# Shaping a nanobody interface against a MarR family protein

## The starting design

The target was a MarR family protein from Planctomycetia, possibly one domain of it, and the binder was a 113-residue nanobody. Nothing was tested in the laboratory: all structures and effects on binding are a model's predictions.

Target sequence: MTKNKPKGKGTAPDRFRILNAFVDFSLRELTRNEIAVWMVLFRDTRKGTATVSQKFIAERCGISERTVRRMVLQLVNAGLLVVVRRGGIAVGASTYKVIPVTKTNFERRSKRWSIKEDNQLSG

Starting nanobody: QVQLQESGGGLVQAGGSLRLSCAASGNIFGLRYMGWYRQAPGKEREFVAAIGLGGSAVYADSVKGRFTISRDNAKNTVYLQMNSLKPEDTAVYYCASLSQDYWGQGTQVTVSS

Backbone model:
Amino acid sequence: MTKNKPKGKGTAPDRFRILNAFVDFSLRELTRNEIAVWMVLFRDTRKGTATVSQKFIAERCGISERTVRRMVLQLVNAGLLVVVRRGGIAVGASTYKVIPVTKTNFERRSKRWSIKEDNQLSG
Amino acid sequence: QVQLQESGGGLVQAGGSLRLSCAASGNIFGLRYMGWYRQAPGKEREFVAAIGLGGSAVYADSVKGRFTISRDNAKNTVYLQMNSLKPEDTAVYYCASLSQDYWGQGTQVTVSS
Repeated sequence: MTKNKPKGKGTAPDRFRILNAFVDFSLRELTRNEIAVWMVLFRDTRKGTATVSQKFIAERCGISERTVRRMVLQLVNAGLLVVVRRGGIAVGASTYKVIPVTKTNFERRSKRWSIKEDNQLSG
Repeated sequence: QVQLQESGGGLVQAGGSLRLSCAASGNIFGLRYMGWYRQAPGKEREFVAAIGLGGSAVYADSVKGRFTISRDNAKNTVYLQMNSLKPEDTAVYYCASLSQDYWGQGTQVTVSS
């Protein structure tokens, strides 16, 4: 077996891994509107985040901005989306990070939980 | 707002089986991904298994084929069926919500040789 140069460390194959994880673990868990909002944010992700107005999301999904806000909340509560920075009149559009549900993310979460629990017990 | 309560831990001989339960109560609408983690004495907490609301499941390599995670959405309960138990499976097992940072108190599983 010839050894291939590692490829795709933080490149285009990572986007396919995120999409595959979404299909495998998330797609059946979500409503049509949640899927649509996730897809817009996934497509507009650049260097790990997407900065997108809720008006733009609403237009692409064919739903109201109120529904977009509800879907964003639901995706955040499901752990599939993080609001990295909230937008506003003075600061522009919100910035989001799409989170895949993968074994690696579960393993990374266990590490963070151990550190958090140790700190609480130590005082 | 959400409470998680584990049960089903105990002492079992190697090769035996146990079934852990995690009952969720409160405002559970956002608990789409639930999981089991474990921590053995002197070791870091590690991932065991996770399940989505619709039944999609993922397992750590060390338990694949021996453990089965399942979910009864009518009872808001997640189960971990543990078969072919080994002394290395000895740990405190925690139920957790992956999206909202809720944890149970843990249940001890001890596997004797």

Residues are numbered sequentially along each chain, without an antibody numbering scheme.

The nanobody sat on a largely helical surface. In CDR1, Phe29 rested against target Gln74, Arg32 formed a salt bridge with target Glu34, and Tyr33 hydrogen-bonded to the backbone of target Phe25. CDR2 made backbone hydrogen bonds to target Arg28 and Glu29, while its Ala50 and Val58 lay against target Phe106. CDR3 reached target Asn77 and Arg109, and framework residues Tyr37 and Trp103 met target Trp113.

## The CDR2 turn and the CDR1 arginine

The first design, G52T/G54A, ranked far better than the start. Binder Gly52 had only grazed target Glu29, whereas threonine hydrogen-bonded to it and nestled against Phe25, Glu29 and Phe106. Ala54 kept the backbone bond to Glu29 and added packing there, but lacked the bond to Arg28.

The pose also shifted: binder Phe29 gained target Arg70 and Leu73, and binder Tyr33 moved its hydrogen bond from the backbone of Phe25 to that of Ala78. Threonine's methyl and hydroxyl plausibly suited this partly aromatic, partly acidic patch, although the two mutations shared the credit. This design became the running best.

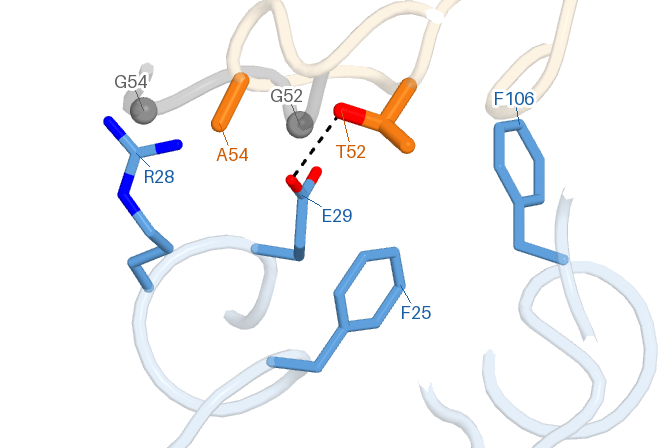
G52T/G54A beside target Phe25, Arg28, Glu29 and Phe106, with old side chains in gray, new ones in orange and target residues in blue. Dashes in these pictures mark polar contacts in a single prediction; the text follows the consensus of the predictions, so the two can differ.

With R32V in CDR1, predicted affinity decreased sharply. Arginine had bridged to target Glu34, hydrogen-bonded to Gln74 and the Glu29 backbone, and lain along Asn77 and Ala78. Valine made no lasting contact, presumably because a short hydrocarbon side chain offers neither the reach nor the charge to join these partners.

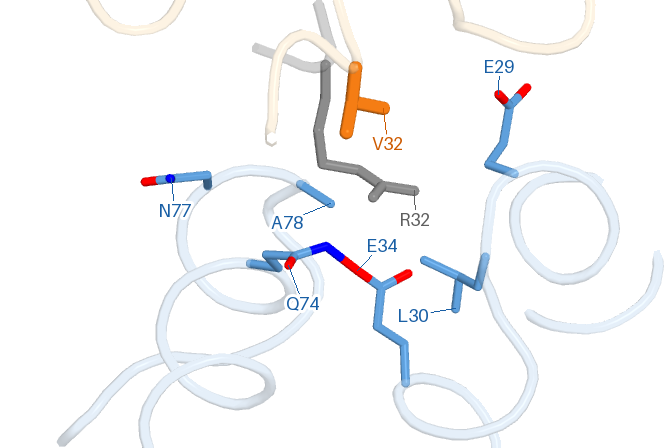
R32V with target Glu29, Glu34, Gln74, Asn77 and Ala78.

## Around target Gln74 and Phe106

F29L/A50I was far inferior to the running best by the score. Binder Phe29 had covered target Arg70, Leu73 and Gln74, and Ala50 had sat against target Phe106. The model could not place the variant reliably, so a lost aromatic surface in CDR1 and added bulk in CDR2 were both possible causes.

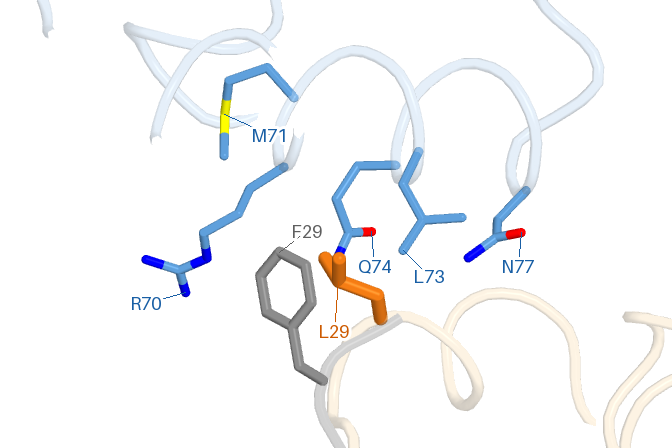
F29L laid onto the earlier design's pose, near target Arg70, Leu73 and Gln74.

The CDR3 mutation L98F ranked worse. Leucine had touched target Trp113, while phenylalanine, in a shifted pose, met Gly79, Ile99, Val101, Asn105, Phe106 and Arg109 and made a backbone hydrogen bond to Arg109. Meanwhile, binder Phe29 lost target Arg70 and Leu73. A richer set of contacts at one residue may have come at the expense of the fit elsewhere.

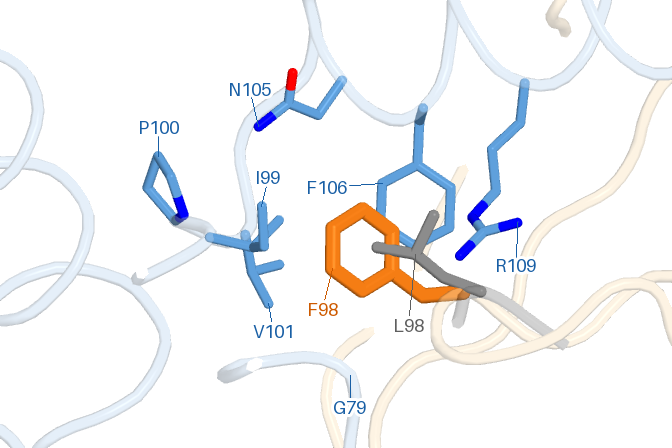
L98F with the old binder laid onto the new pose, among target Ile99, Val101, Asn105, Phe106 and Arg109.

F29R/I51L was expected to be a much weaker binder. It replaced the ring lying on target Arg70, Leu73 and Gln74, along with a CDR2 isoleucine that only brushed target Phe106. A positive charge near Arg70 could have been unfavorable, but the pose was uncertain and neither mutation was examined alone.

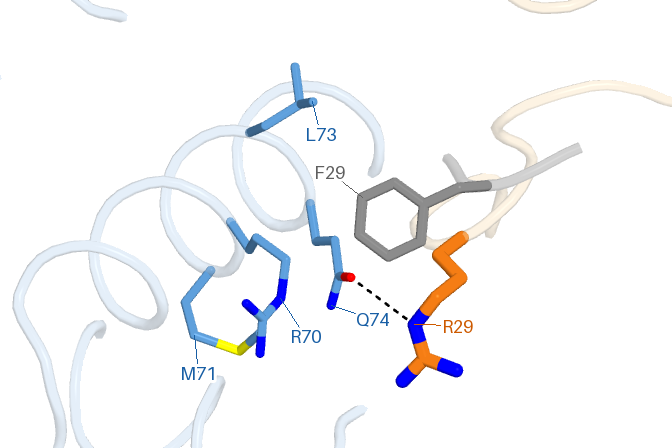
F29R near target Arg70, Met71, Leu73 and Gln74.

Predicted affinity fell steeply with A54D. The CDR2 alanine had lain against target Glu29 and bonded to it through the backbone. No dependable pose emerged for aspartate, though repulsion between two neighboring carboxylates was a reasonable explanation.

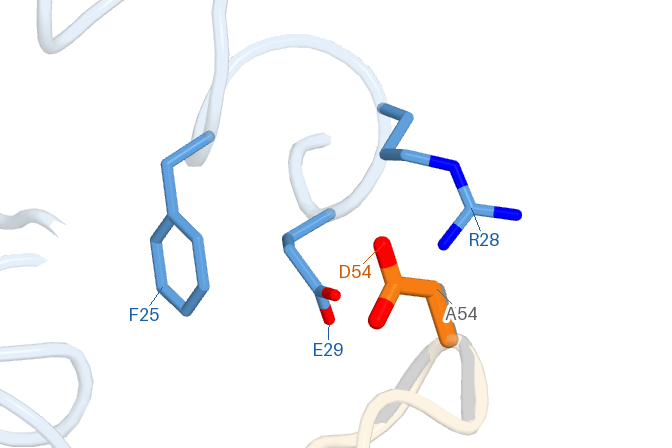
A54D laid onto the earlier design's pose, beside target Phe25, Arg28 and Glu29.

A50Q/S99G ranked far worse than the running best, and its placement was unresolved. Binder Ala50 had contacted target Phe106, and Ser99 in CDR3 had contacted target Asn77. Glutamine may have been too large for its site, while glycine removed a side chain and could have loosened the loop.

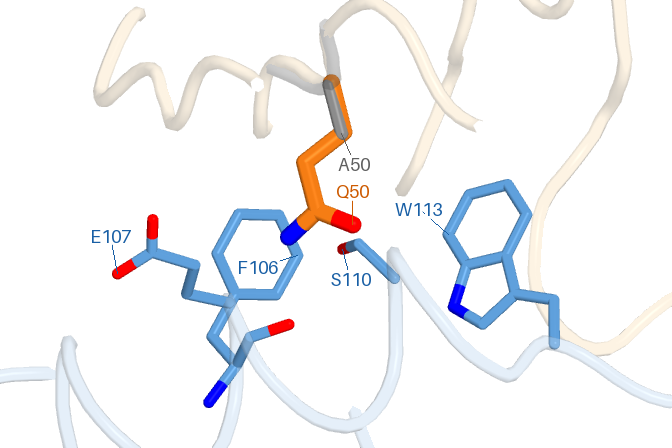
A50Q laid onto the earlier design's pose, near target Phe106, Glu107, Ser110 and Trp113.

By the score, Y33P was far inferior. This CDR1 tyrosine had spanned target Ala78 and Phe106 and hydrogen-bonded to the Ala78 backbone. Proline has neither an aromatic ring nor a hydroxyl, and it constrains the main chain. Any of these differences might explain why the model found no convincing arrangement.

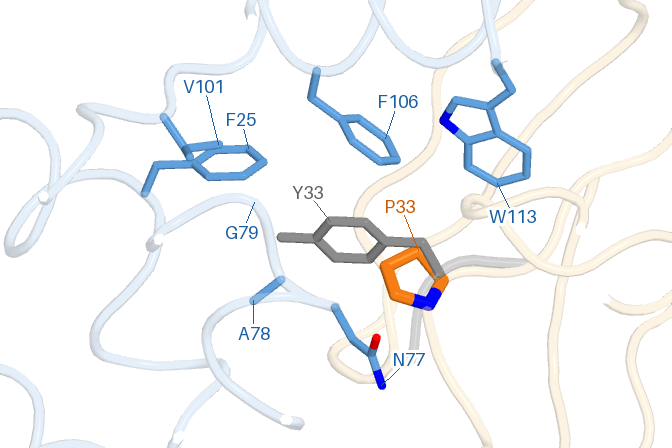
Y33P laid onto the earlier design's pose, with target Phe25, Ala78, Val101 and Phe106.

## The CDR3 edge and the CDR2 face

D101L produced a large decrease in predicted affinity. The CDR3 aspartate had held no persistent target contact, and leucine only skimmed target Val76 and Asn77. The pose moved, however. Binder Arg32 and Tyr33 gained packing with target Glu29, and Gly30 gained a backbone bond to Ala78, but Phe29 lost Arg70 and Leu73, and Tyr33 lost its bond to Ala78. The local contacts did not explain the decline, so the aspartate may have mattered indirectly, perhaps through loop shape.

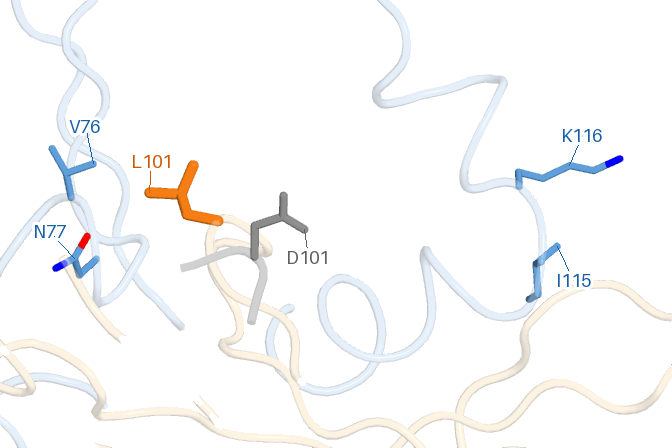
D101L with target Val76, Asn77, Ile115 and Lys116.

The T52L design was expected to bind far more weakly. Leucine met the same target residues as threonine (Phe25, Glu29 and Phe106) but could not hydrogen-bond to Glu29. This suggested that the hydroxyl, and possibly the compact shape, mattered more than extra hydrophobic surface.

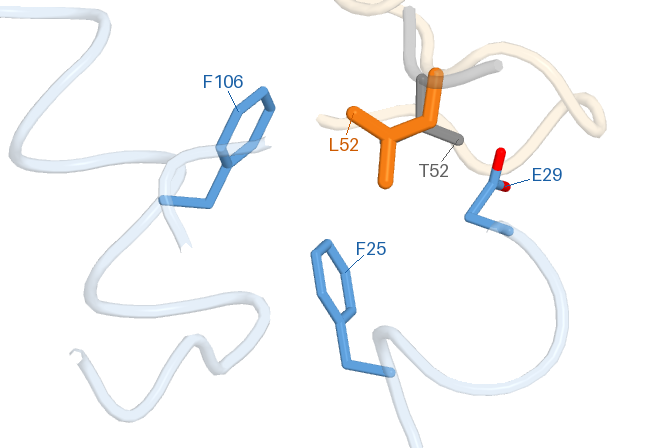
T52L against target Phe25, Glu29 and Phe106.

G35N, at the end of CDR1, ranked far worse. Glycine had made no regular contact with the target, and the variant could not be positioned with confidence, so the contacts gave no explanation. One possibility was that this position had no room for an asparagine side chain.

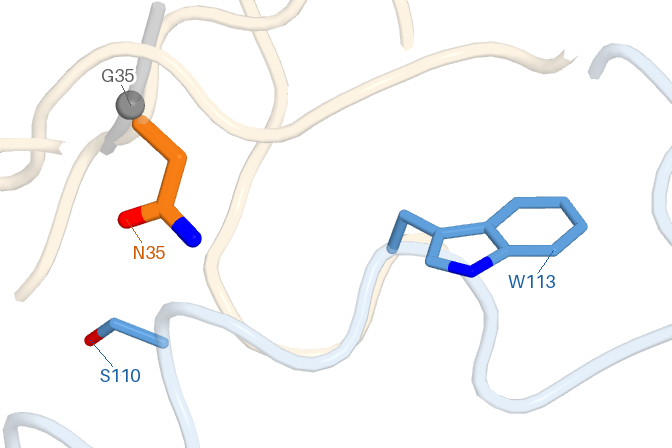
G35N near target Ser110 and Trp113.

For Y33L/S56H, predicted affinity decreased greatly and the binding mode was unclear. Leucine could not reproduce the hydrogen bond from binder Tyr33 to target Ala78, and it offered no ring to Phe106. Histidine replaced a CDR2 serine that had only lightly touched target Arg28, Glu29 and Phe106. The tyrosine's loss fitted the proline result, but histidine's share was unknown.

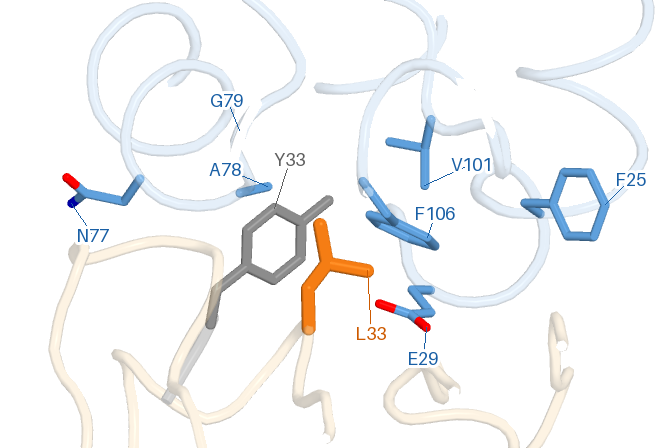
Y33L with target Phe25, Ala78, Val101 and Phe106.

S56I was far superior to the running best by the score. In place of serine's glancing contacts, isoleucine settled against target Phe25 and Lys103. A branched hydrocarbon side chain can cover both an aromatic ring and the nonpolar stem of a lysine, which probably outweighed the contact lost between binder Leu98 and target Trp113. S56I was carried forward with G52T/G54A as the new running best.

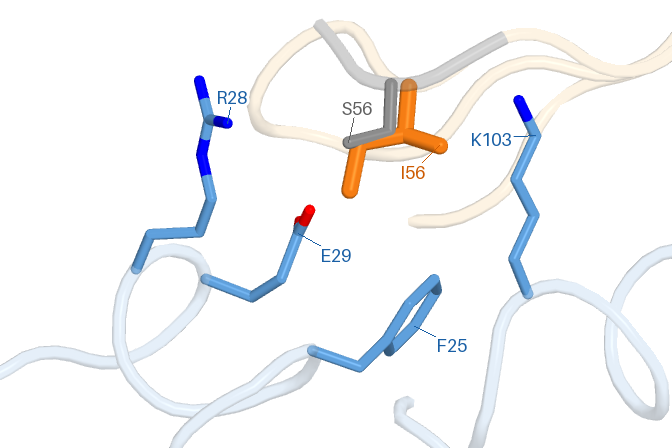
S56I with target Phe25, Arg28, Glu29 and Lys103.

## CDR1 and the flanks of CDR2

R32K/Y33G ranked far worse than this new running best and gave no trustworthy pose. Lysine kept a positive charge for target Glu34, but lacked the branched head group with which arginine can share hydrogen bonds among Glu34, Gln74 and the Glu29 backbone. Glycine removed the ring between target Ala78 and Phe106. With both changed, the design could not show whether lysine alone would serve.

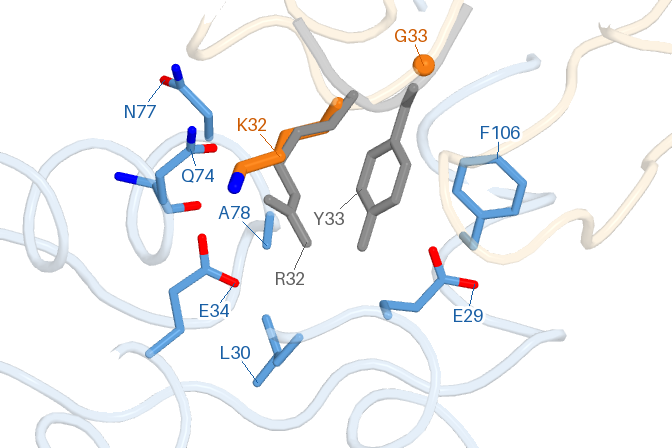
R32K/Y33G laid onto the earlier design's pose, with target Glu29, Glu34, Gln74, Ala78 and Phe106.

V58I/D101W was expected to be a weaker binder. Isoleucine retained valine's contacts with target Lys103, Phe106 and Glu107. Binder Asp101 by now touched target Trp113, and tryptophan reached Arg109 as well. Binder Ala54 gained a backbone bond to target Arg28, and Ala96 met Trp113. In CDR1, however, Phe29 lost target Arg70 and Leu73, and Gly30 lost its backbone bond to Asn77. As with L98F and D101L, a design with a larger nonpolar CDR3 residue gave up CDR1 contacts, although V58I might have contributed here.

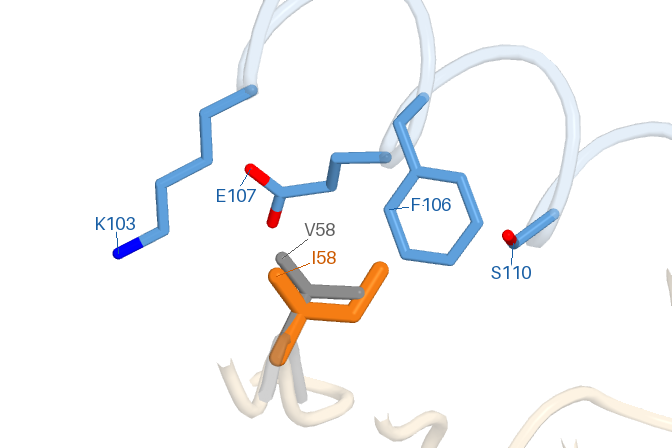
V58I beside target Lys103, Phe106, Glu107 and Ser110.

G30A/R32L lowered predicted affinity by a wide margin, leaving the pose in doubt. Alanine might have disturbed the backbone shape that let binder Gly30 bond to target Asn77. Leucine, like valine before it, could not supply arginine's salt bridge to Glu34 or its side-chain hydrogen bonds. The two effects could not be separated.

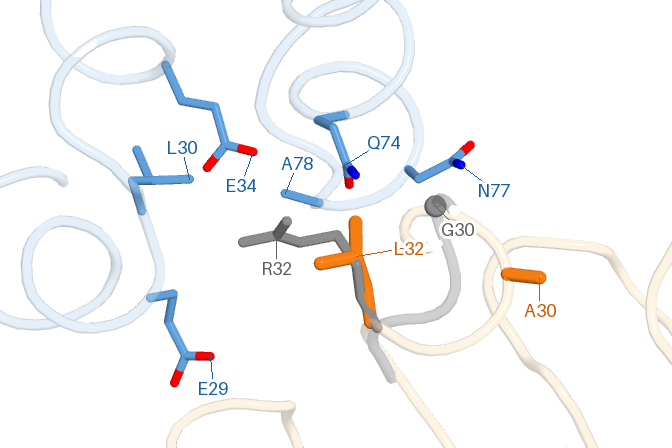
G30A/R32L laid onto the earlier design's pose, with target Glu29, Glu34, Gln74 and Asn77.

A50L proved far inferior by the score. Alanine's methyl group had fitted against target Phe106, whereas the leucine variant had no well-defined placement. Leucine suits an aromatic neighbor chemically, so lack of space was the likelier problem.

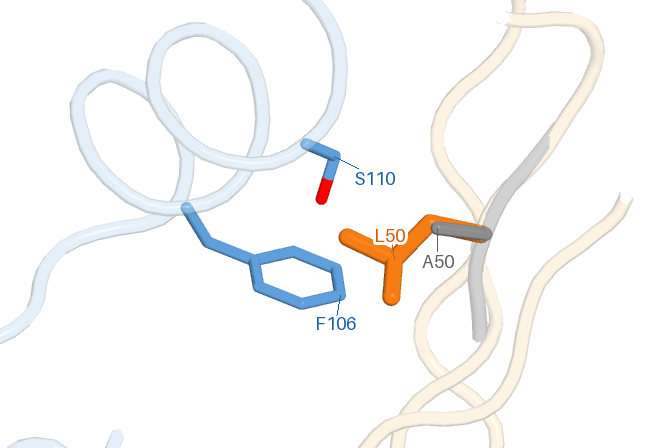
A50L laid onto the earlier design's pose, beside target Phe106 and Ser110.

A50I on its own also ranked far worse, again without a reliable pose. Every design with a larger residue at this position had ranked far worse, consistent with a tight gap at target Phe106. This mutation could therefore have accounted for the F29L/A50I result, leaving the effect of F29L unsettled.

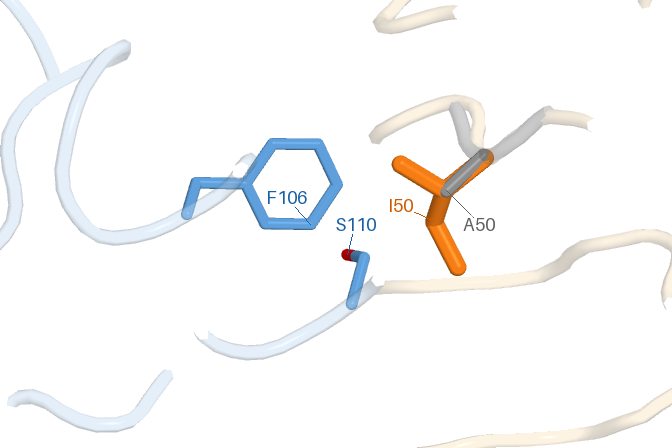
A50I laid onto the earlier design's pose, beside target Phe106 and Ser110.

## What the target wants from a binder

The best design overall was G52T/G54A/S56I, with all its mutations in CDR2. It ranked far better than the start, and its interface was predicted with confidence.

Final nanobody: QVQLQESGGGLVQAGGSLRLSCAASGNIFGLRYMGWYRQAPGKEREFVAAITLAGIAVYADSVKGRFTISRDNAKNTVYLQMNSLKPEDTAVYYCASLSQDYWGQGTQVTVSS

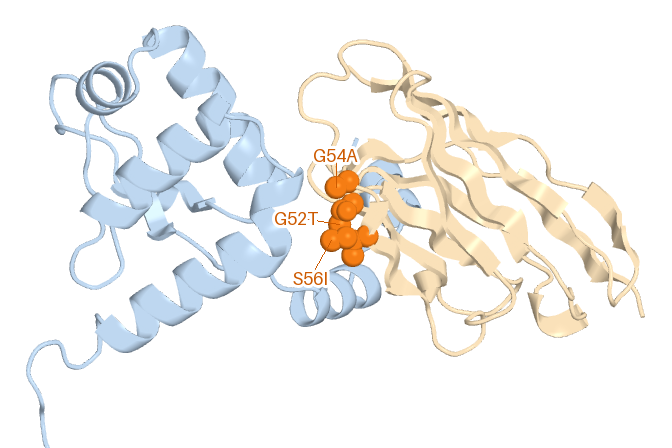
The whole final complex, with the target in pale blue, the binder in pale orange and the side chains that differ from the start as orange spheres.

The predictions favored a CDR2 fitted closely to target Phe25, Glu29, Lys103 and Phe106. That meant a small residue at binder position 50, a compact hydrogen-bonding threonine at 52, a small uncharged residue at 54 and a branched hydrophobic side chain at 56.

In CDR1, they favored keeping Arg32 for the polar network around target Glu34, and Tyr33 for its ring and its bond to target Ala78. Binder Phe29 against target Arg70, Leu73 and Gln74 also appeared worth preserving, although it was never mutated alone. Framework residues Tyr37, Phe47 and Trp103 completed the interface along target Ser110, Lys111 and Trp113.

The predictions argued against bulk at binder positions 35 and 50, an acid facing target Glu29, and the loss of polar contacts at 32, 33 or 52. They also disfavored larger hydrophobic residues at 98 or 101, where local gains came with losses in CDR1.